# Substitutions in a minibinder against a cytochrome c domain-containing protein

The target is a cytochrome c domain-containing protein from Pseudomonadota.

Target sequence: MTVLVLCLSWFLAACDQKETTGLYSSEINTQQTMNWVLDPHADLIWDSSGFVVTAQGVQNLAPSTDEEWDAVRNAAASIVEAGNLLIMPHHAQGRDAWIGHSRGLQFTGMELLKAAENRDAQALFDLGGQLYINCQSCHNQYLSLAAQERLN

Starting minibinder: MADMSPRVRLLIDIFQEILEEMGVPMRFRLAPQNLIEVDAPTDEDKYRAKELLLRKLRESSEVTGSLDIIFRTPSKELVAYKDDDGEIYELRAR

Co-folded model of the target and the binder:
């Protein structure tokens, strides 16, 4: 006569809540993302515009070949995608202002991409300035906070 | 190419004036980050270029907007900042 027991073992199938969303690696931290992903593309944008003045004359740094314009477009696209990286949970940590800064970066990145597609050197120069403002605005808010915490 | 903005043209003219006046191998970069980078061969040239550039910027009412300014030699940097109202601040060297 009877029966049975059930041990419910599917609690093992429902992993830790942290791990069930494991869509994203957290192996690259925010500083590494800035240094290794975002900064190189921003540097390409800034190095592709402006002027150098020496005794030999004035050199305009704007792109002059299709390959140079393609590099600018690729850097702009990469900046837009770096904004997505910054919104990932281990970077953003639920901070709405951080996410807002990241979306502002993406907007500027799309405008840079349009400037590259249009071969618009003046827009590239001006949008490079806007890109810097995006970076500085976020850094002013979050780097100062981190520095204060480390001094305690 | 030929179509520099008026602000850029003014800044480039200032850089060329300083190059003529100083007569030493220097490099000015005007970058889109509202940034001027000045590379000078010696610390004496760096301080002299700083005095000239900051004076010319104070005297120019037509150069609008903020600027970050970095003066470099092989040994160290000086940093200056021009704000939107035209006031100039010199920051401590790093």
């Amino acid at each position: 006569m009877t029966v049975l027991v059930l041990c419910l073992s599917w609690f093992l199938a429902a992993c830790d809540q942290k791990e069930t969303t494991g869509l994203y690696s957290s192996e690259i931290n925010t500083q590494q993302t800035m240094n290794w992903v975002l900064d190189p593309h921003a540097d390409l944008i800034w190095d592709s515009s402006g002027f150098v003045v020496t005794a030999q004359g004035v050199q305009n740094l704007a792109p002059s070949t299709d390959e140079e314009w393609d590099a600018v477009r690729n850097a702009a696209a990469s900046i837009v995608e770096a904004g997505n990286l910054l919104i990932m949970p281990h970077h953003a940590q639920g901070r709405d202002a951080w996410i807002g800064h990241s979306r502002g970066l993406q907007f500027t990145g799309m405008e840079l991409l349009k400037a590259a597609e249009n071969r618009d050197a003046q827009a590239l120069f001006d949008l490079g300035g806007q890109l810097y403002i995006n970076c500085q605005s976020c850094h002013n808010q979050y780097l100062s906070l981190a520095a204060q915490e480390r001094l305690n | 190419m030929a179509d520099m903005s008026p602000r850029v043209r003014l800044l480039i003219d200032i850089f060329q004036e300083i190059l003529e006046e100083m007569g030493v191998p220097m490099r000015f970069r005007l970058a889109p980050q509202n940034l001027i980078e000045v590379d000078a061969p010696t610390d004496e040239d760096k301080y002299r270029a700083k005095e000239l550039l900051l004076r010319k910027l104070r005297e120019s009412s037509e150069v609008t907007g903020s600027l970050d300014i970095i003066f470099r030699t092989p040994s160290k940097e000086l940093v200056a900042y021009k704000d939107d109202d035209g006031e100039i601040y010199e920051l401590r060297a790093r």

All structures and outcomes here are computed predictions of the interface, not measurements.

## 1. Positions 30 and 32

With L to I at position 30 and P to F at position 32, the binder's predicted affinity is essentially unchanged, so the starting design remains the template. I30 keeps the backbone hydrogen bond to target F51 and adds packing on F125. F32 stays against target W46 and G128 but trades S49 and F125 for G129 and Y132.

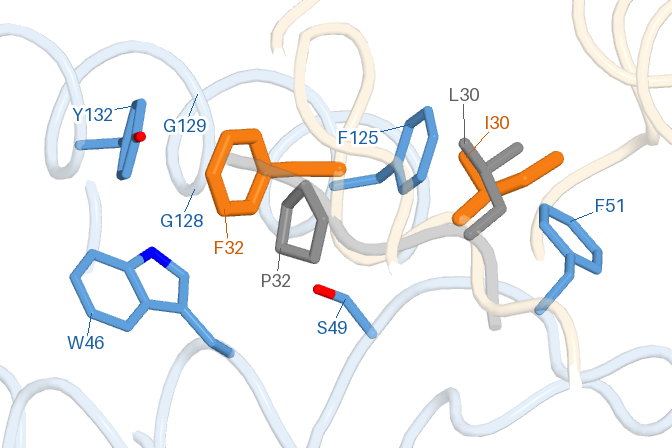
Binder substitutions L30I and P32F near target W46, F51, F125 and Y132, with old side chains gray, new ones orange and target residues blue. In every panel, a dashed line is a polar contact in that particular model; the discussion ignores those that don't recur across predictions.

## 2. Positions 8 and 29

V to T at position 8 and R to M at position 29 also leave predicted binding about level and are not kept. T8 holds target F51 but loses F125. M29 gives up arginine's contacts with target W46, D47 and V52 and rests on L61. New contacts, including a hydrogen bond between the binder's S5 backbone and target Q122, may compensate.

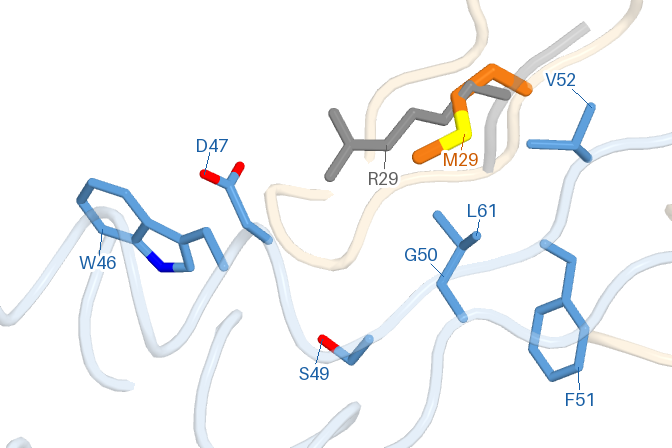
R29M near target W46, D47, V52 and L61.

## 3. Positions 32 and 33

This design, P to W at position 32 and Q to W at position 33, is predicted to bind much like the template, which stays. W32 meets the same target residues as F32 did, while W33 leaves W46 and Y132 and only grazes F125 and D126. The patch seems to accommodate large rings without rewarding them.

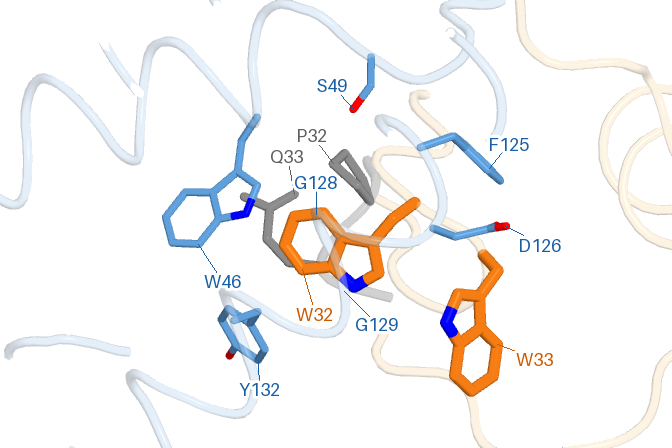
P32W and Q33W near target W46, F125, D126 and Y132.

## 4. Positions 19 and 28

L to S at position 19 and F to R at position 28 give a design predicted to bind far more weakly. In the first helix, L19 covers target V53 and T54, whereas the small, polar serine reaches only A55. R28 preserves the backbone hydrogen bond to target V53. Lost nonpolar packing is a plausible cause, and new salt bridges to target D43 and D47 do not rescue the design.

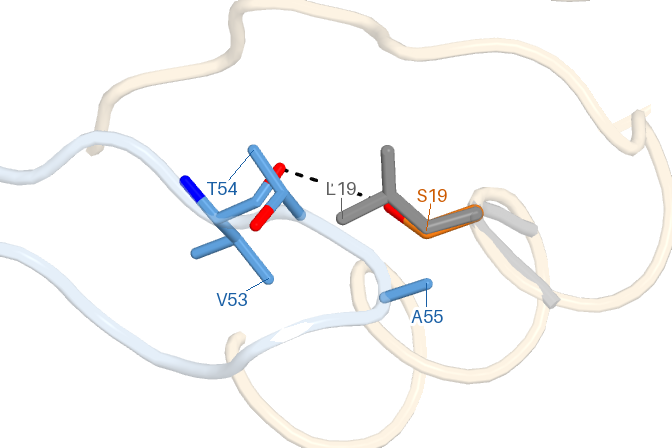
L19S near target V53, T54 and A55, with the old binder laid onto the new pose.

## 5. Positions 4 and 82

With M to L at position 4 and K to R at position 82, the binder is predicted to bind more tightly, and it becomes the template. L4 lies on target F51 as methionine did, and neither residue at 82 makes a lasting target contact. The gain may be indirect: binder N34 now hydrogen-bonds to the backbone of target G129 and packs against Y132.

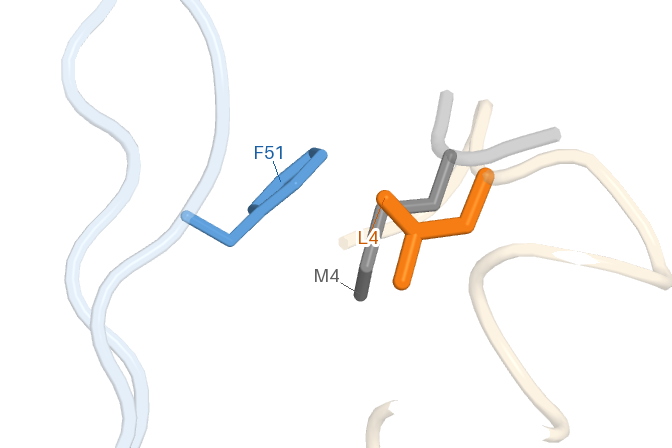
M4L beside target F51.

## 6. Positions 30 and 35

Predicted binding is far weaker after L to A at position 30 and L to F at position 35. A30 retains the backbone bond to target F51 but cannot reach F125, which L30 touches in this template. F35 loses leucine's contact with target Y132, and binder N34 loses its bond to G129. Either substitution could be responsible.

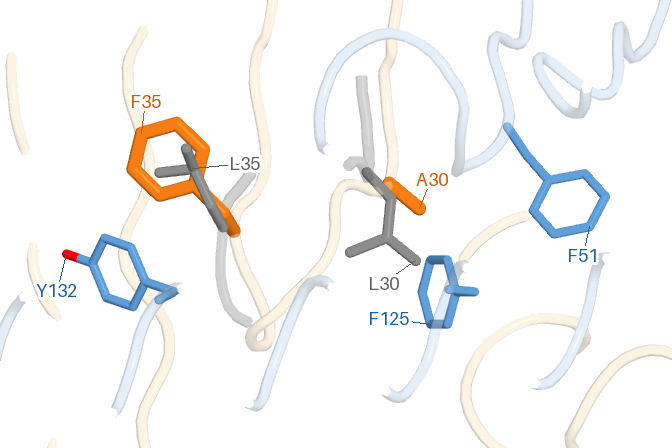
L30A and L35F near target F51, F125 and Y132.

## 7. Positions 19 and 30

The design with L to S at position 19 and L to E at position 30 is predicted to bind much more weakly. S19 only brushes target T54 and A55. E30 keeps leucine's contacts but sets a carboxylate by target F51 and F125, whose rings offer no countercharge, and the binder shifts. Both designs containing S19 fare badly, though neither tests it alone.

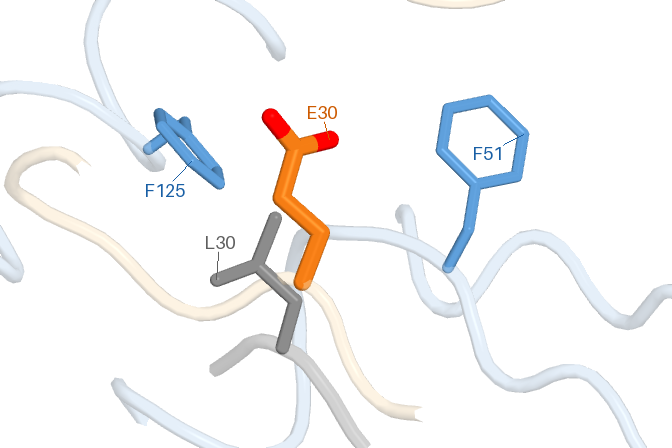
L30E near target F51 and F125.

## 8. Positions 4 and 77

L to R at position 4 and E to K at position 77 weaken predicted binding. R4 still packs on target F51, and K77 turns a glancing contact with target N152 into a hydrogen bond to its backbone. However, binder L30 and Q33 leave target F125, and P32 leaves Y132. These losses may outweigh the new peripheral bond.

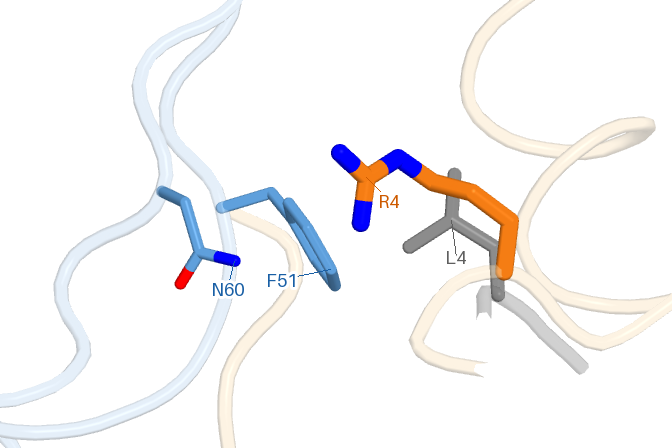
L4R near target F51 and N60.

## 9. Positions 27 and 68

With R to T at position 27 and D to S at position 68, the binder is predicted to bind more weakly. Arginine's long side chain spans target V52 and T54, while threonine touches only T54. D68 hydrogen-bonds to target Y132 and Q136, and the shorter serine keeps neither bond. Both positions lose contacts, so the cost cannot be assigned to one.

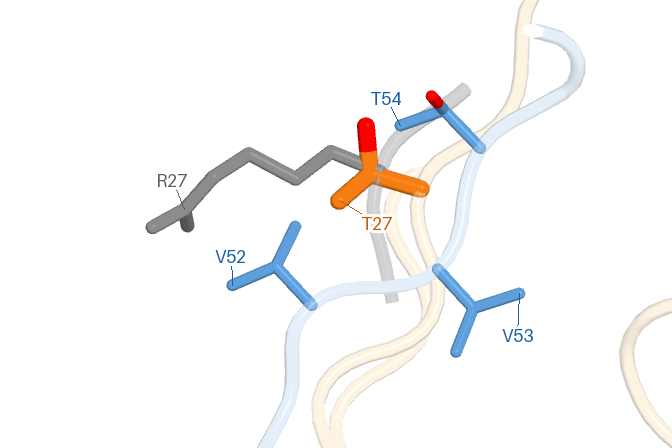
R27T near target V52, V53 and T54.

## 10. Positions 3 and 12

Weaker binding is predicted for D to A at position 3 with I to E at position 12. Position 3 goes from no stable contact to skimming target Q122. The likelier cause is position 12, where isoleucine fits against target F51, V53 and V58. Glutamate brings a charge to this nonpolar patch and loses V53, as does binder L19.

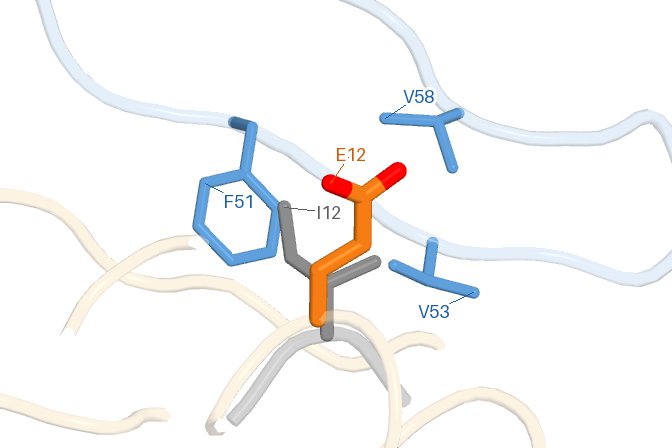
I12E near target F51, V53 and V58.

## 11. Positions 55 and 60

R to A at position 55 and S to N at position 60 produce a design predicted to bind more tightly, and it takes over as the template. Both positions lie in the binder's second helix and have no persistent target contact before or after. The contacts do not explain the gain.

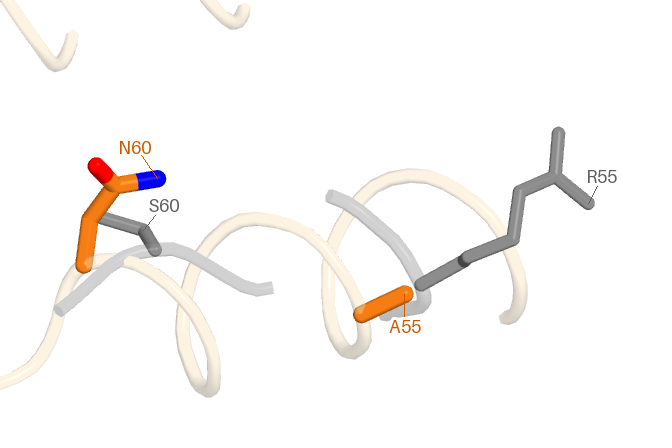
R55A and S60N, with no target residue close enough to be drawn.

## 12. Positions 29 and 92

After R to K at position 29 and R to Q at position 92, the binder is predicted to bind more weakly. Lysine keeps the charge and the packing on target V52, but loses the salt bridge to D47 and the hydrogen bond to the W46 backbone. Q92 drops a faint contact with target E149. Since M29 is tolerated without those bonds in design 2, the accompanying shift in pose and loss of binder N34's bond to target G129 may also matter.

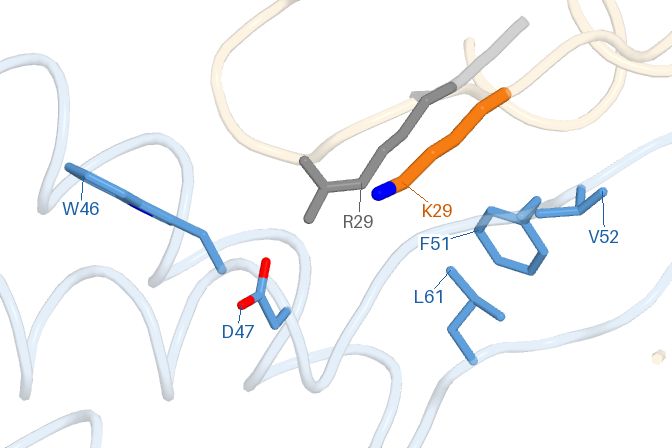
R29K near target W46, D47 and V52.

## 13. Positions 32 and 68

Predicted affinity falls sharply with P to D at position 32 and D to S at position 68. D32 abandons target W46, G128 and Y132 for G129, and S68 again loses the bonds to Y132 and Q136. The drop exceeds that of design 9, which also carries S68. Given the tolerance for F and W, this suggests that position 32 prefers a nonpolar side chain.

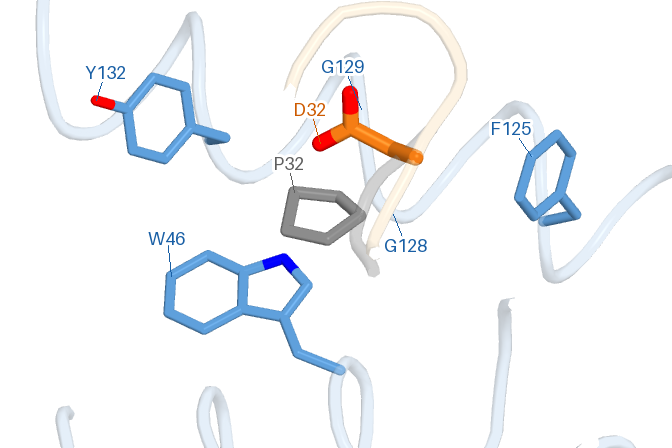
P32D near target W46, G128, G129 and Y132.

## 14. Positions 27 and 29

R to N at position 27 and R to I at position 29 yield a design predicted to bind far more weakly. N27 makes only fleeting contact with target V52, V53 and T54. I29 retains target V52 but cannot form arginine's bonds to W46 and D47. The pose moves, perhaps because shortening both side chains loosens the hold on the target's strand.

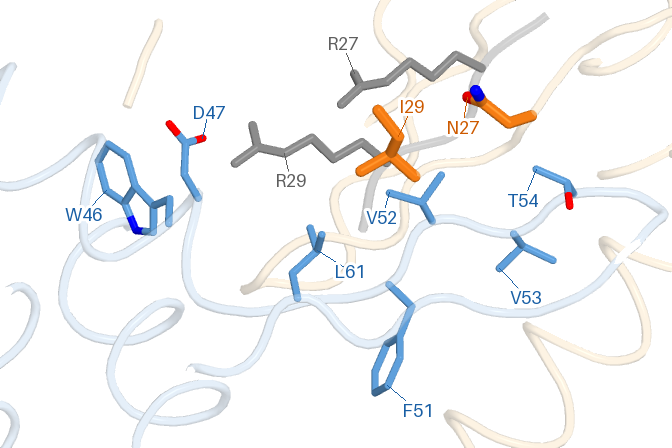
R27N and R29I near target W46, D47, V52 and T54.

## 15. Positions 34 and 35

With N to D at position 34 and L to M at position 35, predicted binding weakens. M35 still packs on target Y132, but D34 loses asparagine's contacts with G129 and Y132. Aspartate lacks the amide hydrogen-bond donor, which could explain the missing bond to the G129 backbone.

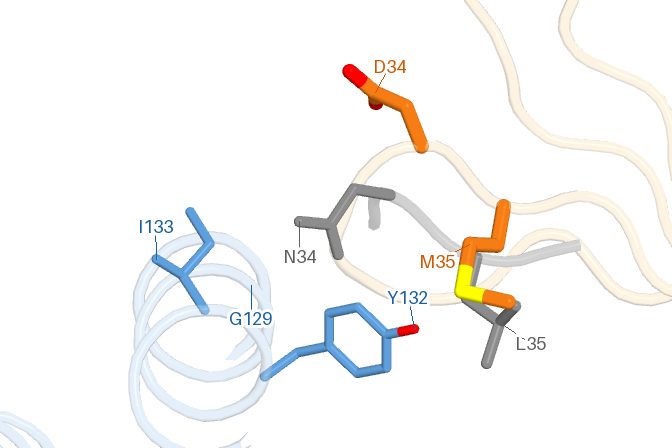
N34D and L35M near target G129 and Y132.

## 16. Positions 33 and 78

The design with Q to K at position 33 and L to Q at position 78 is predicted to bind much more weakly. K33 leaves target F125 and scarcely reaches G129, while Q78 loses light contacts with target E149 and N152. These small changes hardly explain the drop, but binder P32 also leaves Y132 and N34 loses its bond to G129, suggesting a disturbed loop.

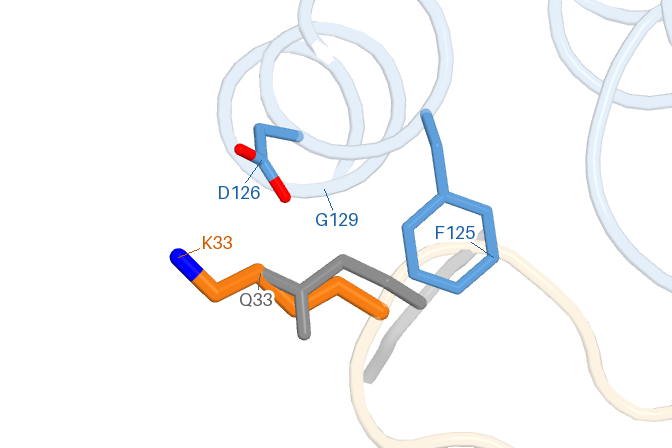
Q33K near target F125, D126 and G129.

## What this target wants from a binder

The best is design 11, predicted to bind far more tightly than the start, with a confidently modelled interface. It carries M to L at position 4, R to A at position 55, S to N at position 60 and K to R at position 82.

Final sequence: MADLSPRVRLLIDIFQEILEEMGVPMRFRLAPQNLIEVDAPTDEDKYRAKELLLAKLRENSEVTGSLDIIFRTPSKELVAYRDDDGEIYELRAR

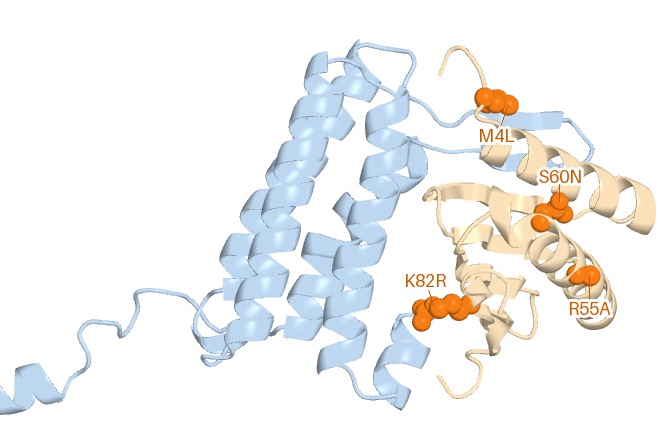
The final complex, with the target pale blue, the binder pale orange and side chains that differ from the start as orange spheres.

Substitutions come in pairs, so preferences at single positions are inferences. The predictions favor a binder strand that pairs, through the backbone at positions 28 and 30, with target V53 and F51. Beside it, nonpolar binder residues L4, V8, I12, F15 and L19 cover a surface formed by target F51, V53, T54, V58 and F125. Leucine or isoleucine suits position 30.

Along that strand, the predictions favor arginine at 27, lying over target V52 and T54, and at 29, reaching W46 and D47, although methionine is tolerated there in one design. Around target Y132, they favor proline or an aromatic ring at binder position 32, leucine at 35, N34 bonding to G129, and D68 bonding to Y132 and Q136.

They argue against acidic residues at binder positions 12, 30, 32 and 34, small side chains at 19, 27, 30 and 68, and lysine at 29 or 33. Extra bulk at 32 and 33 brings no predicted gain, and new peripheral polar bonds do not appear to repay lost central packing.